A tyrosine on a helix of the target, with a methionine one turn away and charged side chains all around, is the landmark of this site. The target is diadenosine tetraphosphate (Ap4A) hydrolase from Fodinicurvataceae, possibly a single domain of it, and the binder is a 74-residue minibinder. All structures and binding effects here are computed, and would need experiments to confirm them.

Target sequence: MQPDVEIHPALLKDCHDIGRLRMSRLLLMDEAAWPWLVLVPMRPNKVDWDDLDPMDSYRVCDEIRECSLALKRLYSPIKVNVAALGNQVPQLHIHVIARFEKDPAWPRPVWGVTEKRRYEPHALQQRIAEIERELHSSLGFADRKG

Starting binder: MTIEEVRAKLAPLRALIRAGAISEKSQKKQMFGLLAIAAPHQFDPEWRALLFDMNDVYDEGLVVEEEKKRRGEQ

At the start, the binder's second helix lays Phe32, Leu35 and Ala39 over the target's stretch from Asp53 to Tyr58. Its third helix adds further packing, along with salt bridges to the target's Arg22, Arg43, Asp62 and Glu66. Both chains have a Tyr58, so watch which one is meant. Each step mutates the running best and is compared with it.

In the first step, D56Q/D59G is predicted to weaken binding sharply. The binder's Asp56 and Asp59 form salt bridges with the target's Arg22 and Arg43, respectively, and without them no reliable pose emerges. Neither glutamine nor glycine can balance an arginine's charge, which is the likely problem, though the two losses can't be separated.

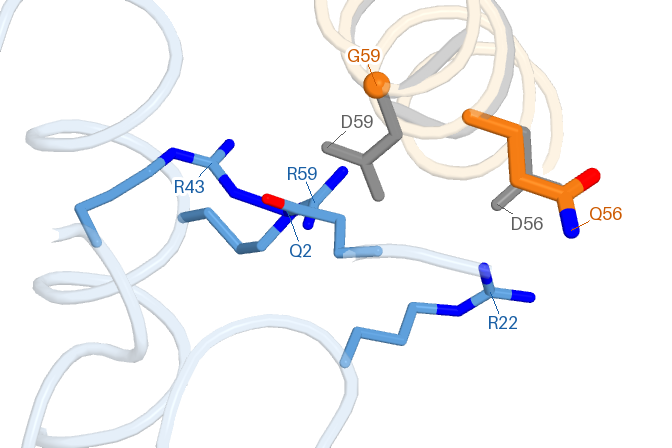
D56Q/D59G laid onto the starting pose near target Arg22, Arg43 and Arg59, with old side chains gray, new ones orange and target residues blue. In every panel, a dashed line is a polar contact in that particular model; a bond that most other predictions lack is treated as absent in the text.

With A39I/M54L, the predicted affinity rises. Binder Ile39 rests on the target's Tyr58 as alanine did, but offers the ring more nonpolar surface. Binder position 54 only grazes target Met55 either way, while binder Met31 now packs against that methionine. Fuller coverage of this hydrophobic patch plausibly explains the gain, and both mutations are carried forward.

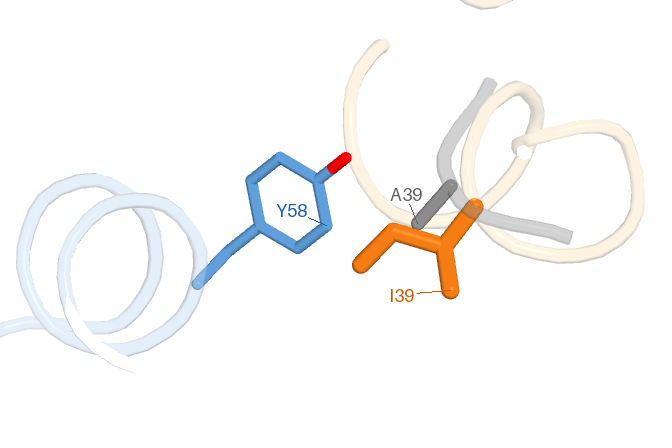
A39I beside the target's Tyr58.

For R48K/F52D/N55G, the computed verdict is favorable. Binder Lys48 keeps the salt bridge to target Asp62 but drops arginine's link to Glu66. Binder Asp52 adds a salt bridge to target Arg22, giving up phenylalanine's contact with Arg59. At binder position 55, side-chain packing on that Arg59 gives way to a hydrogen bond from the glycine backbone. The new polar contacts may outweigh the losses, which include binder Met31's packing. All three mutations join the running best.

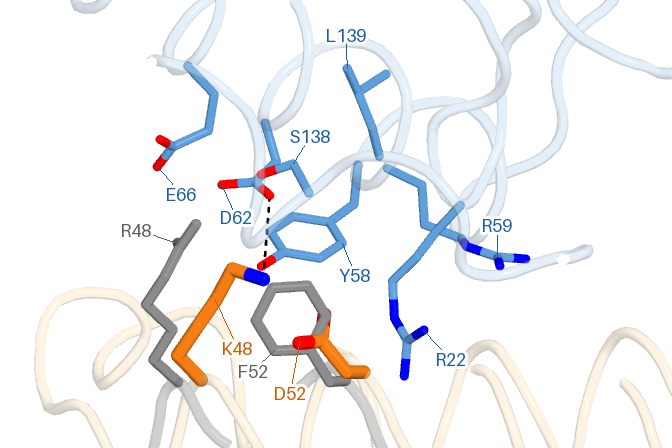
R48K and F52D with target Arg22, Arg59, Asp62 and Glu66.

With L51I/D52H in place, the binder's modelled hold stays about the same. Binder Ile51 packs on target Tyr58 as leucine did, and His52 stays against target Arg22 without the salt bridge. Elsewhere the binder loses Asp56's bridge to Arg22, Gly55's hydrogen bond and Leu35's contact with target Pro54, while its Gln42 gains a hydrogen bond to target Tyr58. The contacts don't explain why so much loss costs so little. The running best is unchanged.

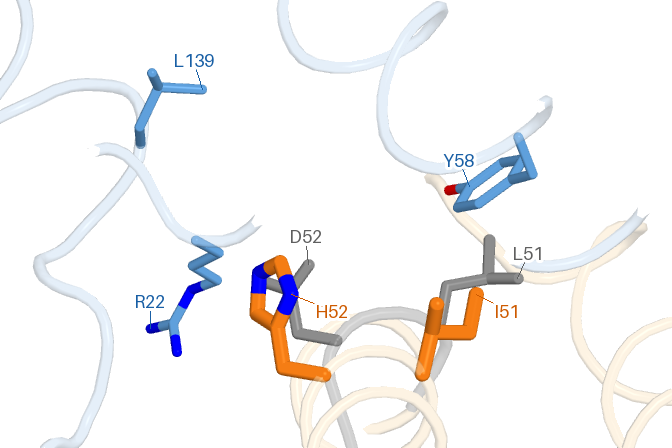
L51I/D52H near target Arg22, Tyr58 and Leu139.

Variant L35R/K48E is predicted to lower affinity greatly. Binder Leu35 sits among the target's Pro54, Met55 and Tyr58, a poor place to bury a charge, and Glu48 would face target Asp62 with like charge where lysine made a salt bridge. Either could be enough, but the variant has no dependable pose to inspect. It is dropped.

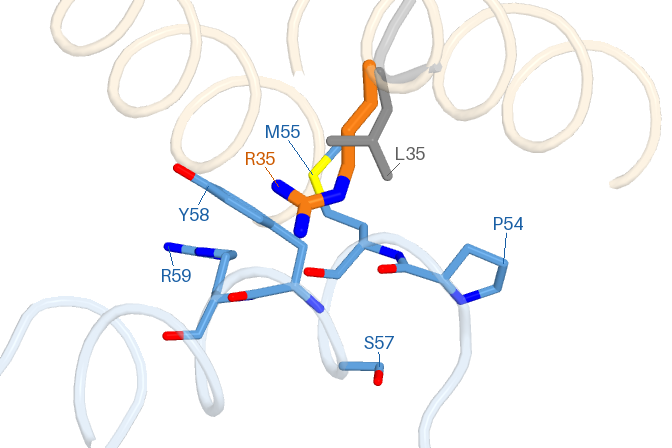
L35R laid onto the earlier design's pose, by target Pro54, Met55 and Tyr58.

Predicted binding under L51Y/L54M is badly impaired. Binder Tyr51 leaves leucine's seat on the target's Tyr58 ring, packing instead on target Arg59 and Asp62 and hydrogen bonding to the backbone of Tyr58 and Arg59. Binder Gly55 loses its hydrogen bond too. Since Met54 restores the starting residue and still hardly reaches target Met55, I suspect the tyrosine is too large for its slot. Both leucines stay.

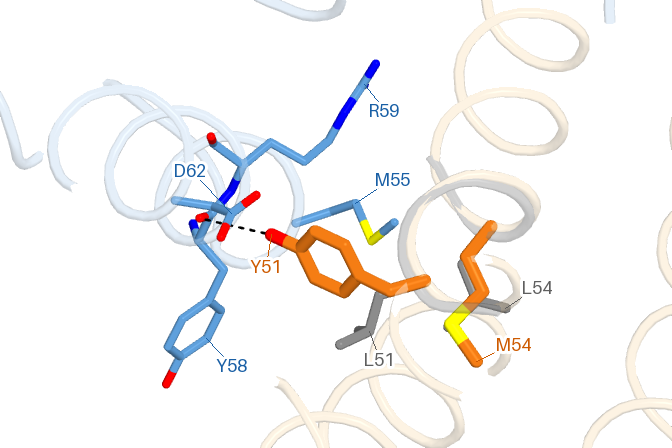
L51Y/L54M among target Met55, Tyr58, Arg59 and Asp62.

The calculations have K25F/H41R/D52E weakening binding by a wide margin. Binder positions 25 and 41 make no lasting target contact before or after. Binder Glu52 still packs on target Arg22, but a backbone hydrogen bond replaces the salt bridge, and binder Leu35 slips off target Tyr58. That slip may matter, though these contacts hardly account for so large a drop. Nothing is kept.

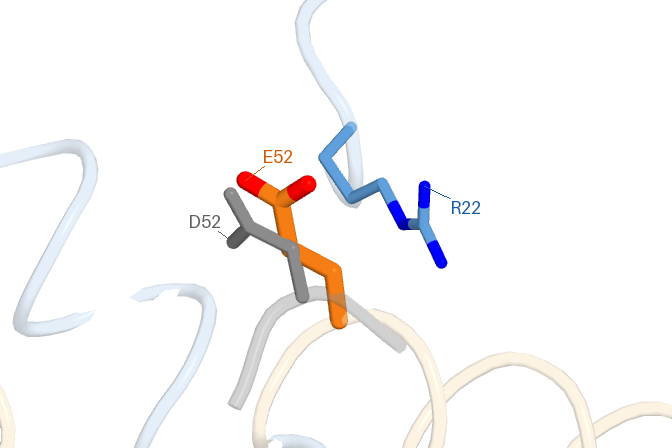
D52E next to the target's Arg22.

With Q42I/Y58R, the expected affinity falls steeply. The binder's Gln42 only brushes the target here, whereas its Tyr58 hydrogen bonds to target Asp53 and packs on Asp53 and Met55. No trustworthy pose is found for the variant. Arginine might seem a good partner for an aspartate, but it gives up the ring and brings positive charge near target Arg43 and Arg59, so it is the likelier culprit. The pair is discarded.

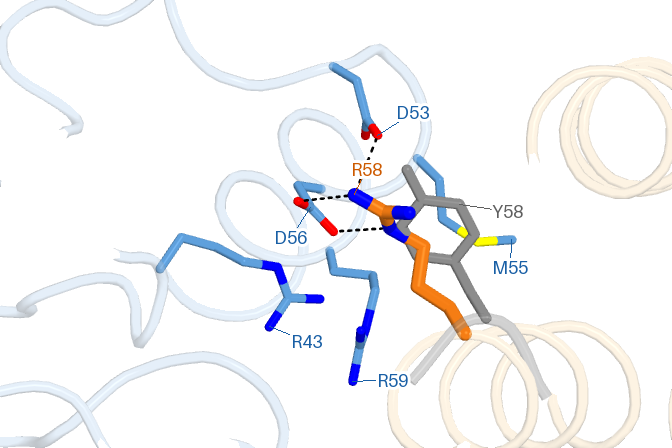
Y58R with target Arg43, Asp53, Met55 and Arg59.

Looking at F43L/Y58Q, the modelled verdict is strongly unfavorable. Binder Leu43 scarcely reaches target Arg65, on which phenylalanine packed. Binder Gln58 keeps the hydrogen bond to target Asp53 and the contact with Met55, but no longer packs on Asp53. Binder Leu54 moves onto Met55 without rescuing the design. Flat aromatic surface seems to matter at one or both positions, and both rings stay.

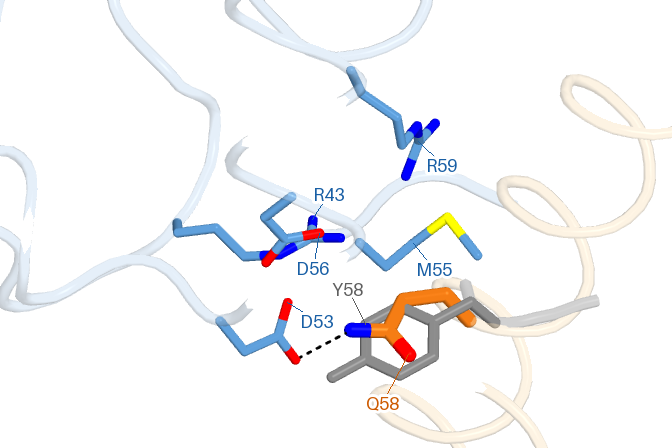
Y58Q with target Asp53, Met55 and Arg59.

Provided D52F/V63F is present, the binder's hold is predicted to tighten. Binder position 52 returns to phenylalanine, giving up its salt bridge but still lying against target Arg22, as aromatic rings often do with arginine. Binder Phe63 packs on target Met1, where valine only skimmed the N-terminus. The binder also regains Met31's contact with target Met55, and its Gln42 hydrogen bonds to target Tyr58. Broader packing may be the reason, and the pair enters the running best.

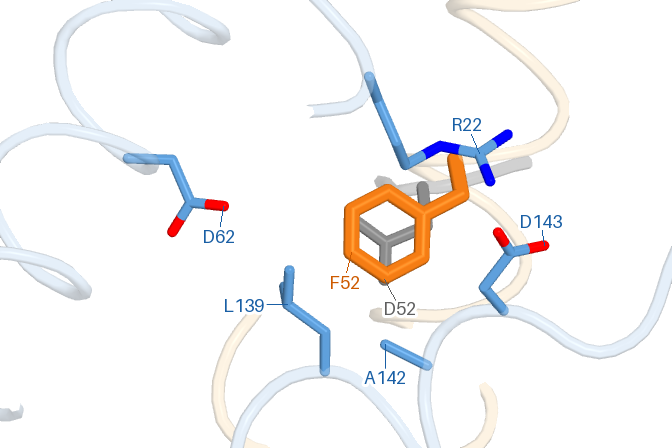
D52F near target Arg22, Asp62 and Leu139.

Variant L35H/P45L/F52Y comes out as affinity-lowering in the model. Binder His35 keeps target Met55 and Tyr58 but loses Pro54. Binder Tyr52 packs on target Arg22 as phenylalanine did, and position 45 has no stable target contact either way. A polar ring in the hydrophobic patch is the most visible liability. The running best stands.

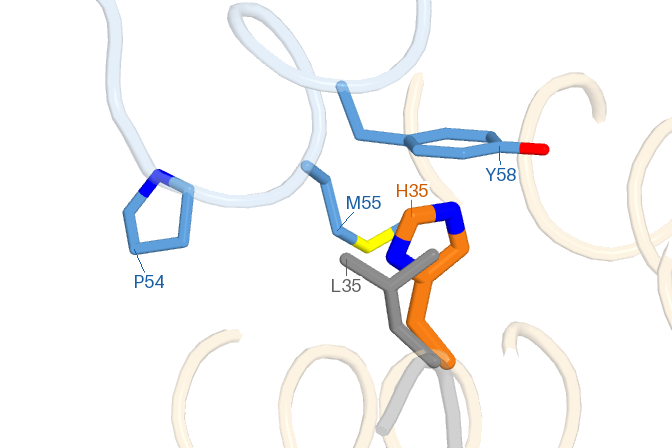
L35H against target Pro54, Met55 and Tyr58.

Computed binding under Q42P/F52D is severely impaired. Proline in the binder's loop cannot make Gln42's hydrogen bond to target Tyr58, and it constrains the backbone. Binder Asp52 keeps the packing on target Arg22 and adds a salt bridge and a backbone hydrogen bond. Because Asp52 belonged to an earlier running best, proline is the stronger suspect, though it isn't tested alone. Neither is adopted.

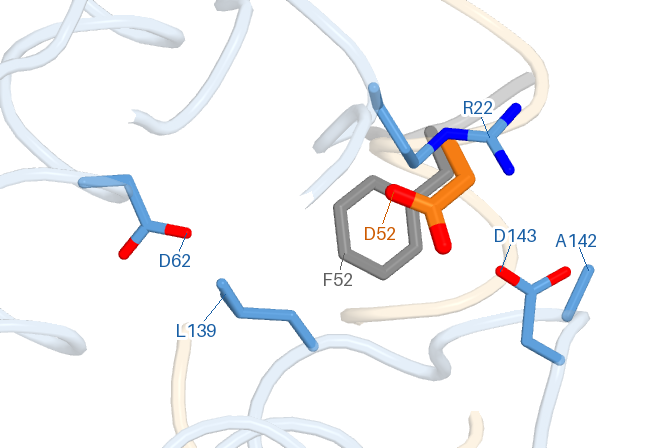
F52D near target Arg22, Asp62 and Leu139.

Next, Q42R/F43D/F63A is predicted to weaken binding. Binder Arg42 loses the hydrogen bond to target Tyr58 and sits close to the like-charged target Arg65. Binder Asp43 swaps packing on Arg65 for a salt bridge, and Ala63 lets go of target Met1. The binder's Lys48 also switches from target Asp62 to Glu66, and its Asp59 leaves target Pro3. The new charge pairing apparently cannot repay the rest, so the set is dropped.

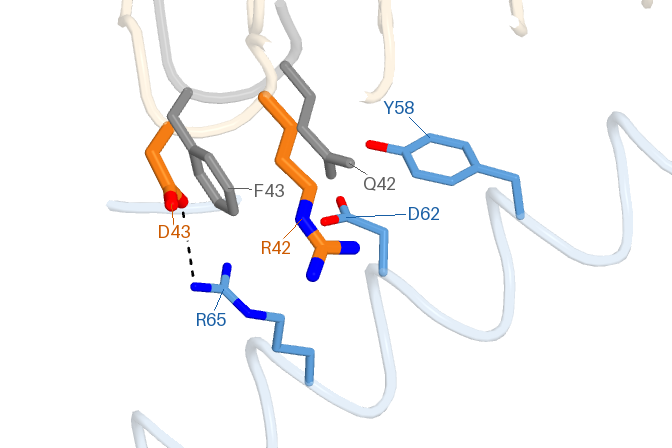
Q42R and F43D with target Tyr58, Asp62 and Arg65.

With L35I/F52M, the modelled affinity drops a long way. Binder Ile35 touches only target Met55, losing Pro54 and Tyr58. The binder's Phe32 also comes off Met55, and its Gln42 loses its hydrogen bond. Binder Met52 still packs on target Arg22 and adds a backbone hydrogen bond. Isoleucine branches closer to the backbone than leucine, so shape may matter here as much as hydrophobicity. The running best is retained.

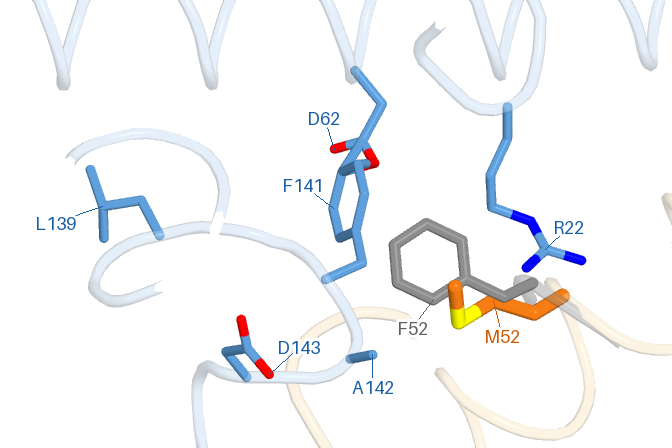
F52M near target Arg22, Leu139 and Phe141.

For F43Q/F52W/D59W, the predicted verdict is heavily unfavorable. The binder gives up the ring on target Arg65, enlarges the one on Arg22, and loses Asp59, which by now pairs with target Arg43 and Arg59 and packs on Pro3. No convincing pose results. As in the first step, removing that acid is a plausible cause, but again it isn't isolated. None of these is kept.

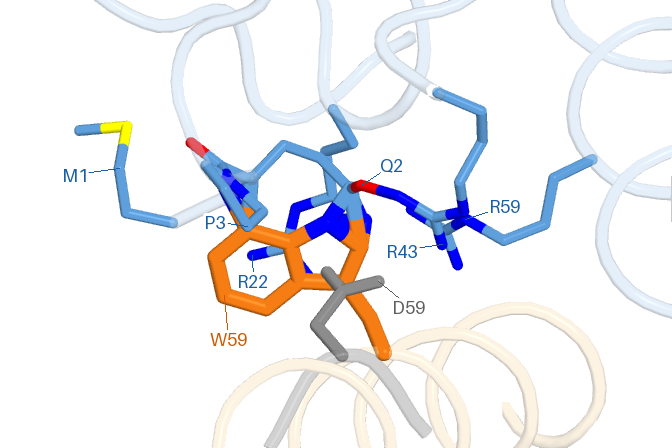
D59W with target Pro3, Arg43 and Arg59.

With Q42P/F52D/F63P present, the binder's hold is expected to loosen greatly. Binder Pro42 again forfeits the hydrogen bond to target Tyr58, while Asp52 packs on target Arg22 and pairs with it. Binder Pro63 abandons target Met1 and probably disturbs its own helix. The pose shifts, and binder Asp59 comes away from target Pro3. Q42P/F52D already fares very poorly, so the extra proline's cost is unclear. This variant is also set aside.

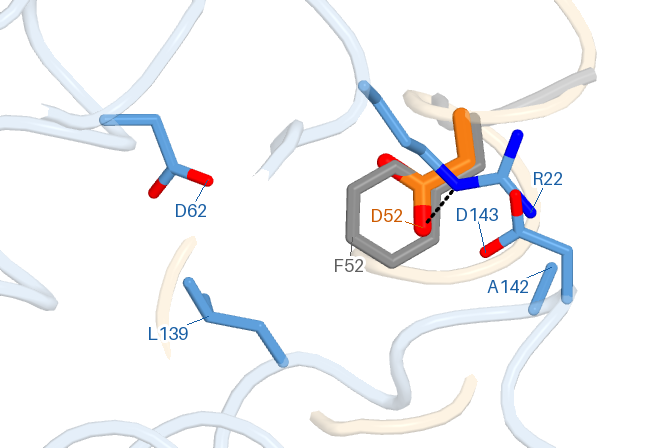
F52D with target Arg22, Asp62 and Asp143.

The best design overall is therefore the one reached with D52F/V63F. It differs from the start by A39I/R48K/M54L/N55G/V63F, has a confidently modelled interface, and is predicted to bind far better.

Final binder: MTIEEVRAKLAPLRALIRAGAISEKSQKKQMFGLLAIAIPHQFDPEWKALLFDLGDVYDEGLFVEEEKKRRGEQ

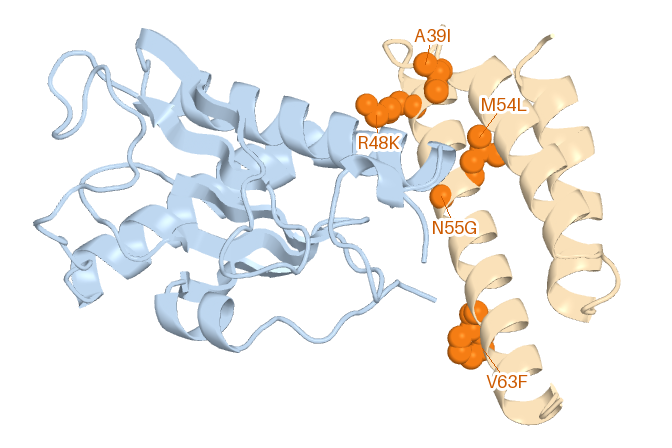
The final complex, with the target pale blue, the binder pale orange and the side chains that differ from the start as orange spheres.

For this target, the predictions favor close nonpolar coverage of its Pro54, Met55 and Tyr58, supplied by the binder's Met31, Phe32, Leu35, Ile39 and Leu51. Leucine looks best at binder position 35, while 51 appears to accept isoleucine. The binder's Tyr58 offers both a ring and a hydrogen bond to target Asp53, and its Gln42 hydrogen bonds to target Tyr58.

Around that core, the favored designs keep acids at binder positions 56 and 59 for target Arg22, Arg43 and Arg59, and a positive side chain at 48 for target Asp62. Binder Gly55 lets the backbone reach target Arg59, and binder Phe43, Leu62 and Phe63 cover target Arg65, Arg43 and Met1, respectively. Binder position 52 is more permissive, with both phenylalanine and aspartate facing target Arg22 in improved designs.

Every mutation was made alongside others, so the cautions are inferences. The predictions argue against polar or β-branched residues at binder position 35, a bulky ring at 51, proline at 42, like charges facing each other, and giving up the binder's Tyr58 or Asp59.